Target, a nucleotidyltransferase domain-containing protein from Microbacteriaceae: MRTQSPLSVITPTVDGDVLAVLARADQAFTISEIRSLVGGRSPEGIRRALARLADEGIVLTQVAGRTALYRLNRDHLAAPSVIALAHLSETLLERLVAELQGWRERPVYAALFGSAARRDMHAASDLDLFLLQPDDHSEDWDEQVATLVRRARGWTGNDPRVLQLAESDARDAAAEDPVLQSVADEGVPLVGAPGAFRRLIGAR

Starting binder, an antibody Fv: VH: QVQLQQSGPGLVKPSGTLSLTCAVSGASILDFRFLSWVRQSPGRGLEWIGGIYVSGATNYSPSLKSRVTMSVDQPKNQFSLHLTSVTAADTAVYYCARKYFLITYWGQGTLVTVSS VL: DIQLTQSPSSLSVSVGDRVTITCRASQAIDVFLAWYQQKPGKAPKLLLYAIDSLESGVPSRFSGSGSGTDFTLTISSLQPEDFATYYCQHSFKEWFFGGGTKVEIK

Modelled complex:
Amino acid sequence: MRTQSPLSVITPTVDGDVLAVLARADQAFTISEIRSLVGGRSPEGIRRALARLADEGIVLTQVAGRTALYRLNRDHLAAPSVIALAHLSETLLERLVAELQGWRERPVYAALFGSAARRDMHAASDLDLFLLQPDDHSEDWDEQVATLVRRARGWTGNDPRVLQLAESDARDAAAEDPVLQSVADEGVPLVGAPGAFRRLIGAR
Amino acid sequence: QVQLQQSGPGLVKPSGTLSLTCAVSGASILDFRFLSWVRQSPGRGLEWIGGIYVSGATNYSPSLKSRVTMSVDQPKNQFSLHLTSVTAADTAVYYCARKYFLITYWGQGTLVTVSS
Amino acid sequence: DIQLTQSPSSLSVSVGDRVTITCRASQAIDVFLAWYQQKPGKAPKLLLYAIDSLESGVPSRFSGSGSGTDFTLTISSLQPEDFATYYCQHSFKEWFFGGGTKVEIK
Repeated sequence: MRTQSPLSVITPTVDGDVLAVLARADQAFTISEIRSLVGGRSPEGIRRALARLADEGIVLTQVAGRTALYRLNRDHLAAPSVIALAHLSETLLERLVAELQGWRERPVYAALFGSAARRDMHAASDLDLFLLQPDDHSEDWDEQVATLVRRARGWTGNDPRVLQLAESDARDAAAEDPVLQSVADEGVPLVGAPGAFRRLIGAR
Repeated sequence: QVQLQQSGPGLVKPSGTLSLTCAVSGASILDFRFLSWVRQSPGRGLEWIGGIYVSGATNYSPSLKSRVTMSVDQPKNQFSLHLTSVTAADTAVYYCARKYFLITYWGQGTLVTVSS
Repeated sequence: DIQLTQSPSSLSVSVGDRVTITCRASQAIDVFLAWYQQKPGKAPKLLLYAIDSLESGVPSRFSGSGSGTDFTLTISSLQPEDFATYYCQHSFKEWFFGGGTKVEIK
């Protein structure tokens, strides 16, 4: 799963990327606007994808002067499923939060970081998770982490990579650890107060 | 700018059905994962009624679920609340709300009075 | 079900005072903790989300803190426009609200 290209799990084609753009907003788009949001695709490739999708009725075409505009046909029976697929990254975040919320030994802070948080994943990208653990922990912690990794692998098909540190170790390492600064700067918070974490590690 | 605008009758007879609509402007209703209704009365404070995912899946407050129905009208960019068998205890200011991950946005509120 | 217990239920304070409002959850909660200000006849206005993140346009005299079950809203130096009722909220799958804290002029 790639958080910036969620339909690639079903179809790694221009069609999927175009559908993901159209599914996130109920508005009409020009090819230029779609191309800007998709990235890395030719205007002719996008035009051909739109033509195929319009033939299936999942994309509606509208003409305003000399400009063709395109939108998702939200009356189409497939539209709710396409929209759900376009929001897989938000579903992942909610499942991660729900998992962490159920822990007996909860992290002081937790975040998704790395390429998943930056939305620049490729097919072999890891799923990077940060966990700030309490200074004392029991065997429950290791079992909770193992369960989270197993579930996240099942949900995404990615390899979960867990960076975990005790609160005191994170404080001691923070000034010179670019990974902790990356978690603070680019991470999507899952548990705990982002401002408190930034202060702990001396981030702005 | 995204706005939530509420509409519906401010007076409902006992045993009747309270019906409210919330229109989203400035963005698609499908951009929000969860759409919700909250009410506020002097005796109960703020009370979550329930919500609807844009997929049509619902999650209702256990205390109200037997009387609550919610729906999404995607073409009109609106979502609606229906509360059946109302009594004077249902008199409140009703708010629609939308949630985007960490943040909740609220409508302006509609006072609904249940009275003969 | 999660219960959010706010204390105190009301405060009588003067302009310039430091105000502290607490919100306790019946079980540990995640990042979906928000604080709202409400003035009579108005909808709740978001002050803080994600425990301690300040909403755009909200003055820096407002701050949040806490973790697990215990959360705090602080107003460092109360201004005349800050007389209002304040609510905490947990907004994950089900939504839960604190009972509110009315901040009144002394």

The site ran along the target helix bearing E90, L93, E94 and V97, with the loop around D26 on one side and the strand and turn from V188 to A196 on the other. Binder residues carry H: or L: for the heavy or light chain and are numbered sequentially along each, while residues without a prefix belong to the target. Every structure and outcome here was computed, and none was measured at the bench. Each mutant was made from the running best and compared with it, beginning with the starting design.

Mutant 1 changed S to L at position L:53 and F to Y at position L:92. L:S53, in CDR-L2, had only grazed P194, while L:F92, in CDR-L3, had rested against E94, V97 and A98. Predicted affinity following these edits turned out far lower, and both were dropped. The mutant had no reliable placement on the target. A hydroxyl may have been unwelcome near nonpolar V97 and A98, but the bulkier leucine could also have been responsible.

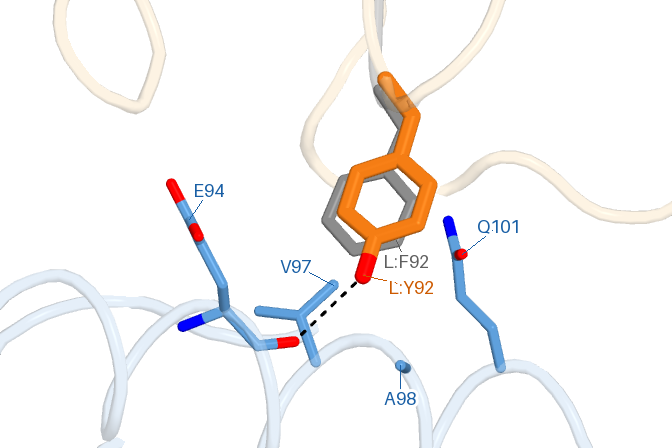
F to Y at position L:92 beside E94, V97, A98 and Q101, with the old side chain gray, the new one orange and target residues blue. In every panel, a dashed line is a polar contact in that particular model; the text follows the consensus of the predictions, so the two can differ.

Mutant 2 changed R to F at position H:33 and D to N at position L:30. H:R33, in CDR-H1, had touched E90 and formed a salt bridge with E94, and L:D30, in CDR-L1, had lain against V97. This variant was predicted to bind the target better and became the running best. H:F33 gave up the salt bridge but lay along both E90 and E94. L:N30 kept V97 and added a hydrogen bond to Q101, although L:A28 lost its packing against R106. The ring may have covered the glutamates' aliphatic stems, and the neutral amide may have suited the edge of a nonpolar patch better than a charge. Neither edit was tested alone.

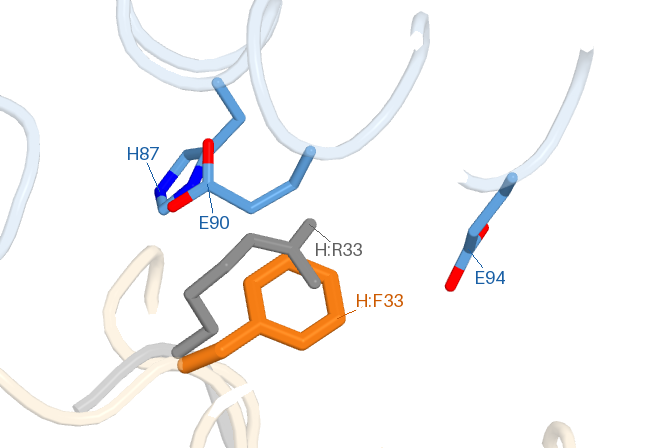
R to F at position H:33, with H87, E90 and E94.

Mutant 3 changed S to T at position H:55 and F to R at position L:92. H:S55, in CDR-H2, had made no lasting contact, and L:F92 had leaned on V97. With these edits in place, the binder plausibly bound far worse, so neither was kept. No dependable pose emerged. Replacing a ring on valine with a charged side chain seemed the likelier cause, though the threonine was not ruled out.

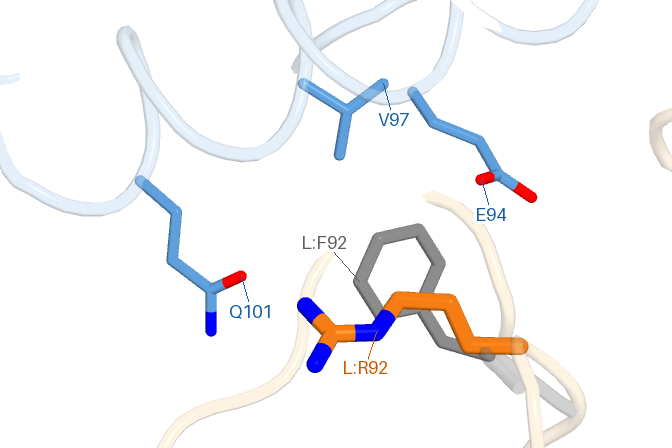
F to R at position L:92, with E94, V97 and Q101.

Mutant 4 changed F to N at position H:33 and D to W at position L:52. H:F33 had covered E90 and E94. L:D52, in CDR-L2, had sat against A193 and G195 and hydrogen-bonded to the backbone of G195 and A196. The modelled interface after these edits was far less stable, and the running best stood. The binding arrangement was too uncertain to read. Tryptophan could hardly have reproduced a carboxylate's hold on backbone amides, and asparagine offered less surface to the helix, so either may have contributed.

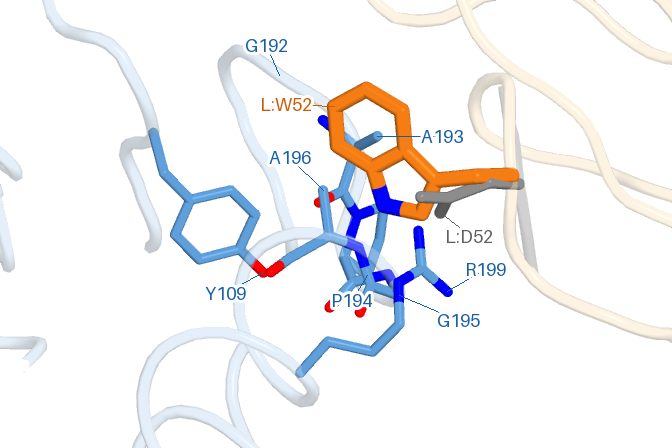
D to W at position L:52, with Y109, G192 through A196, and R199.

Mutant 5 made a single edit, D to S at position L:52, replacing the aspartate that had held the G195 and A196 backbone. In short, the prediction was far worse binding, and the edit was discarded. Even this small polar substitute left the binder without a settled pose. The site probably needed the reach and charge of a carboxylate, which suits exposed amides at the start of a helix. That would also account for the failure with tryptophan.

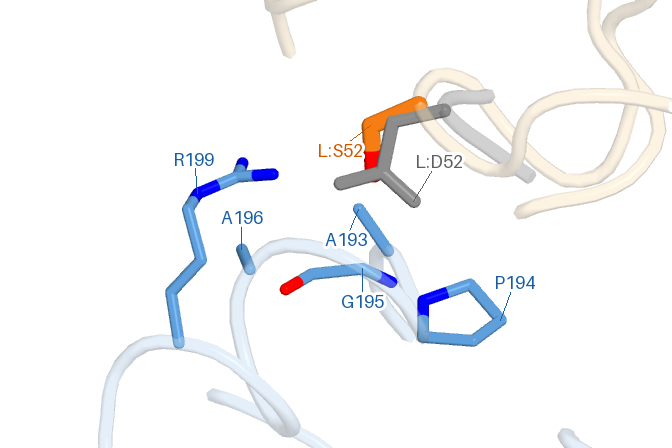
D to S at position L:52, with A193 through A196 and R199.

Mutant 6 changed V to S at position H:54 and N to Y at position L:30. H:V54, in CDR-H2, had touched H87, and L:N30 had met V97 and hydrogen-bonded to Q101. The pair weakened predicted binding and was not carried forward. With no trustworthy pose, the cause stayed open. Serine may have offered H87 too little surface, or tyrosine may have been too large for the space beside Q101.

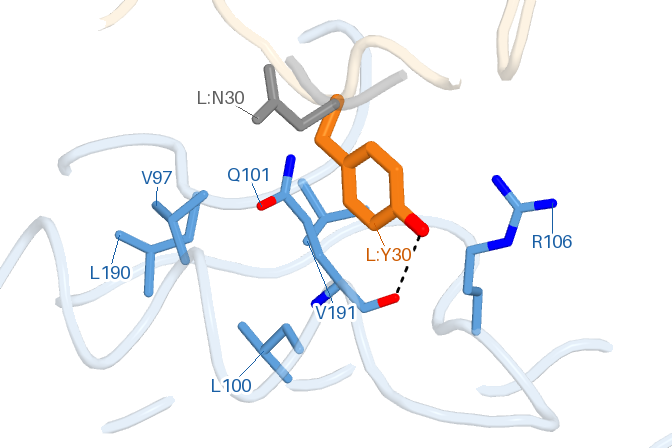
N to Y at position L:30, with V97, L100, Q101, R106, L190 and V191.

Mutant 7 changed V to Y at position H:54 and F to T at position H:101. H:V54 had contacted H87, while H:F101, in CDR-H3, had nestled against L93 and V188. Computed affinity came out lower, leaving the running best unchanged. H:Y54 kept H87 and also reached A84, but H:T101 had no persistent contact with the target. Losing the ring from the hydrophobic patch between helix and strand probably outweighed any gain at H:54.

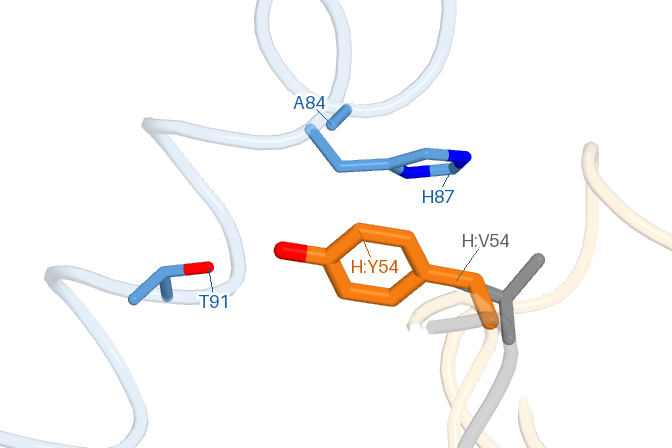
V to Y at position H:54, with A84, H87 and T91.

Mutant 8 changed K to P at position L:93 and E to R at position L:94. Neither of these CDR-L3 residues had been in regular contact with the target. This variant was expected to bind better, and it took over as the running best. The new side chains also stayed off the target, but contacts appeared elsewhere: H:F33 reached H87, H:Y53 hydrogen-bonded to E94, and L:A28 settled against R106 again. The effect was presumably indirect, perhaps through a stiffer or reshaped loop, and could not be assigned to either edit.

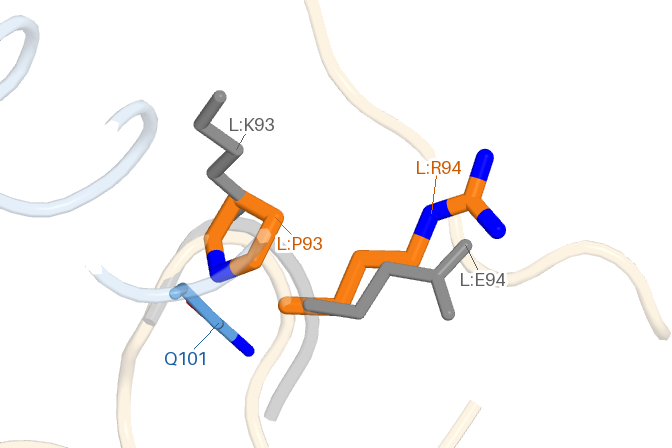
K to P at position L:93 and E to R at position L:94, with Q101.

Mutant 9 changed S to D at position H:28 and V to P at position L:31. H:S28, in CDR-H1, had touched D26 and hydrogen-bonded to R74, and L:V31, in CDR-L1, had lain on P189 and L190. With both in place, the binder plausibly bound far worse, and the mutant was set aside. It could not be positioned with any certainty. Proline may have distorted the loop facing the target strand, while the aspartate brought a possible repulsion from D26.

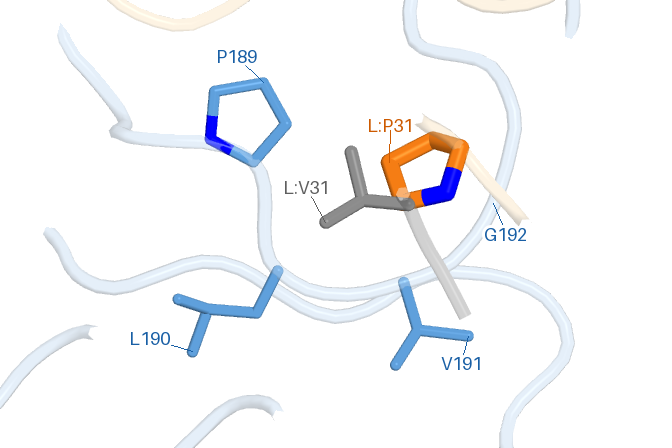
V to P at position L:31, with P189, L190, V191 and G192.

Mutant 10 changed only F to Y at position H:101, where the ring had been seated against L93, V97 and V188. The interface after this edit was predicted to be more stable, making it the new running best. H:Y101 preserved that packing and added a hydrogen bond to the backbone of P189. The patch apparently rewarded an aromatic ring, which threonine had lacked, and offered a polar partner at its rim for the hydroxyl.

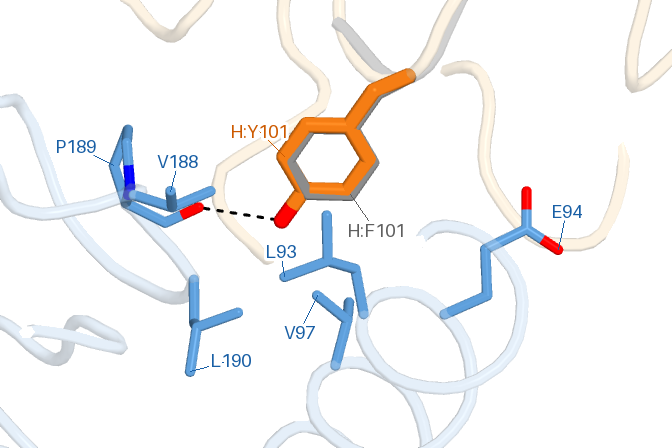
F to Y at position H:101, with L93, E94, V97, V188, P189 and L190.

Mutant 11 changed D to Y at position H:31 and F to R at position L:92. H:D31, in CDR-H1, had touched R24 and A25, hydrogen-bonded to the D26 backbone and formed a salt bridge with R74, while its own backbone bonded to H87. L:F92 had covered E94, V97 and A98. The short version was a prediction of far worse binding, and both edits were dropped. No convincing pose was found. Tyrosine could not have kept the salt bridge, but arginine at L:92 had already appeared in a much poorer mutant, so the blame could not be divided.

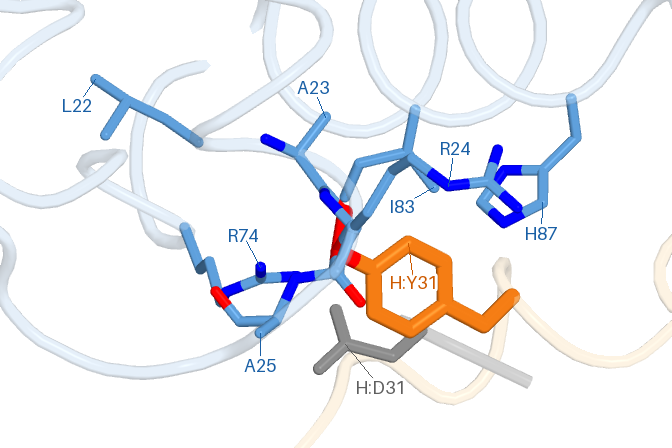
D to Y at position H:31, with L22 through A25, R74, I83 and H87.

Mutant 12 changed Y to F at position H:53, a CDR-H2 residue that had hydrogen-bonded to E94. The edit weakened modelled binding and was not kept. H:F53 no longer engaged the target, and contacts also lapsed between H:D31 and R24, H:F33 and H87, and L:N30 and Q101. Since only a hydroxyl had been removed, its bond to E94 probably helped seat the wider interface.

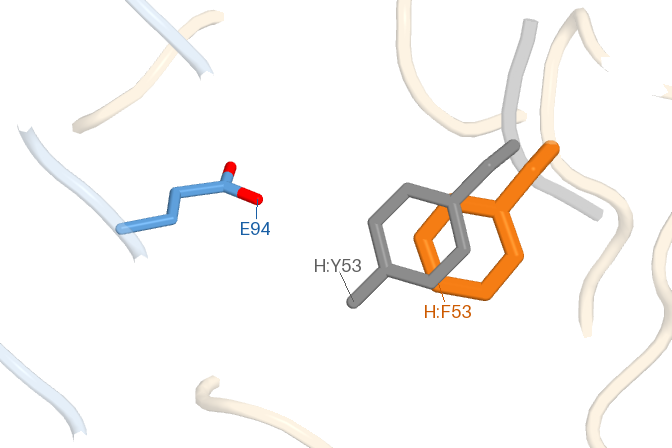
Y to F at position H:53, with E94.

Mutant 13 changed S to D at position H:28 and V to T at position L:31. H:S28 had contacted D26 and hydrogen-bonded to R74, and L:V31 had run along P189, L190 and V191. Predicted affinity turned out about the same, so the running best stayed. H:D28 formed a salt bridge with R74 but sat near the like charge of D26. L:T31 kept the strand contacts and hydrogen-bonded to the G192 backbone. Elsewhere, H:D31 lost its bond to D26 and L:N30 slipped off Q101, so gains and losses may have cancelled. Tolerance of H:D28 here made proline the stronger suspect in mutant 9.

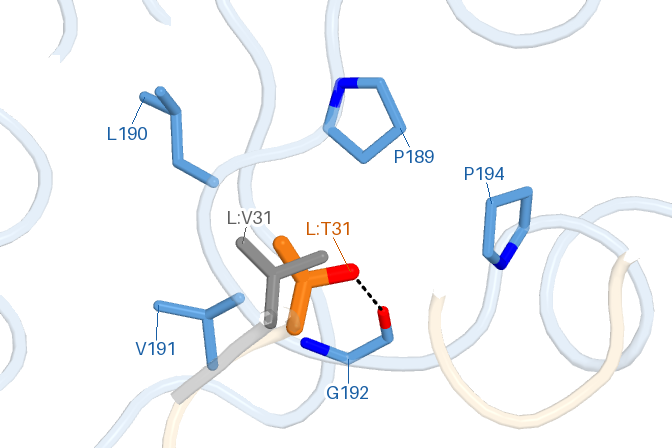
V to T at position L:31, with P189 through G192 and P194.

Mutant 14 changed F to E at position H:33 and Y to H at position H:53. H:F33 had spread across H87, E90, T91 and E94, and H:Y53 had hydrogen-bonded to E94. This variant was computed to bind about as well and did not replace the running best. H:H53 lay against E94 and kept a hydrogen bond to it, fitting a need for a donor there. H:E33 lost the ring's packing and put a negative charge near E94, while H:S28 and H:D31 loosened their hold on R74, A25 and D26. The contacts did not explain why so little changed.

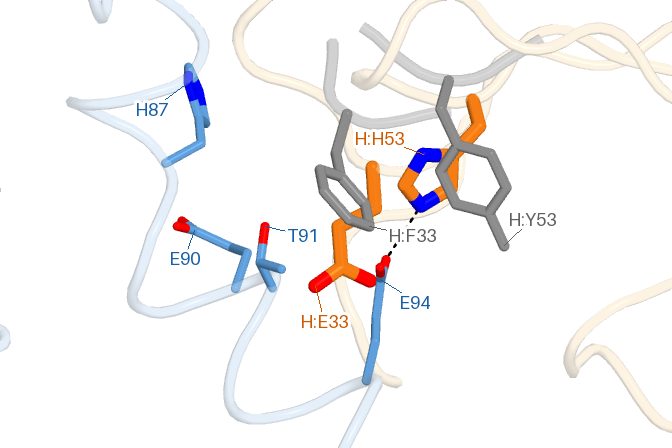
F to E at position H:33 and Y to H at position H:53, with H87, E90, T91 and E94.

Mutant 15 changed L to F at position L:33 and S to T at position L:53. L:L33, in CDR-L1, had stayed clear of the target, and L:S53 had just brushed P194. With these edits, the binder plausibly bound about the same, and they were not adopted. Both positions remained peripheral, which probably explained the tolerance. New hydrogen bonds from the backbones of L:A28 and L:N30 to Q101 brought no clear predicted benefit.

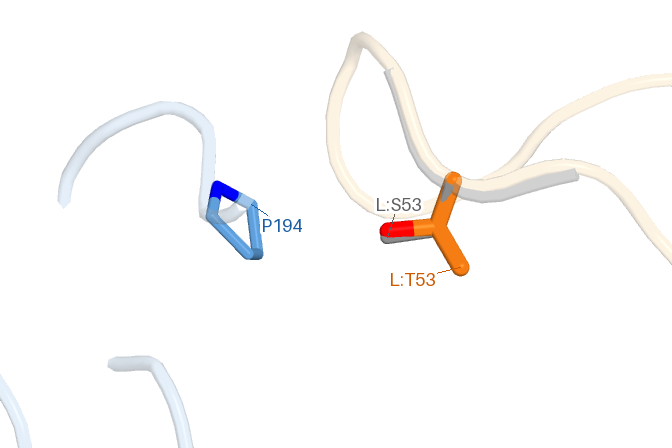
S to T at position L:53, with P194.

The overall best was mutant 10, carrying H:F33, H:Y101, L:N30, L:P93 and L:R94. It was predicted to bind far better than the starting design, with moderate confidence in the interface.

Final design: VH: QVQLQQSGPGLVKPSGTLSLTCAVSGASILDFFFLSWVRQSPGRGLEWIGGIYVSGATNYSPSLKSRVTMSVDQPKNQFSLHLTSVTAADTAVYYCARKYYLITYWGQGTLVTVSS VL: DIQLTQSPSSLSVSVGDRVTITCRASQAINVFLAWYQQKPGKAPKLLLYAIDSLESGVPSRFSGSGSGTDFTLTISSLQPEDFATYYCQHSFPRWFFGGGTKVEIK

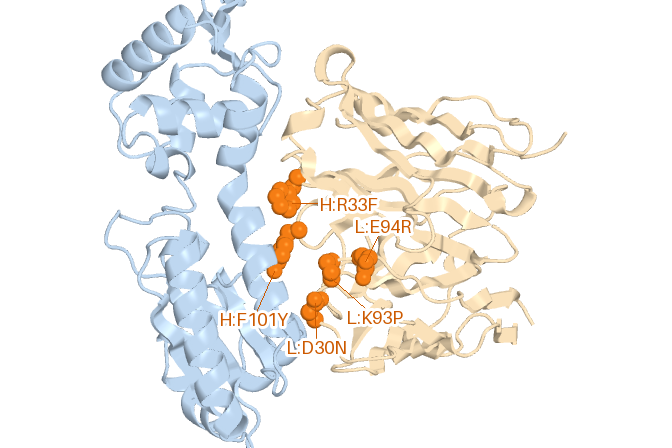
The final complex, with the target pale blue, the binder pale orange and the side chains that differ from the start as orange spheres.

For this target, the predictions favored three features most clearly, each supported by a single edit. One was an aspartate at L:52 against the G195 and A196 backbone, which in the final design also paired with R199. Another was a tyrosine at H:101, covering L93, V97 and V188 and bonding to P189. The third was a hydrogen-bond donor for E94 at H:53, where tyrosine served and histidine appeared able to substitute.

Paired edits gave weaker support for phenylalanine at L:92 over V97 and A98, aspartate at H:31 facing R74, and valine or threonine at L:31 along the strand. H:F33 with L:N30 was favored as a pair, as was L:P93 with L:R94 away from the contact surface, although the ring at H:33 did not appear essential. The predictions argued against serine at L:52 and phenylalanine at H:53 and, less directly, against tryptophan at L:52, arginine or tyrosine at L:92, proline at L:31 and a small side chain at H:101.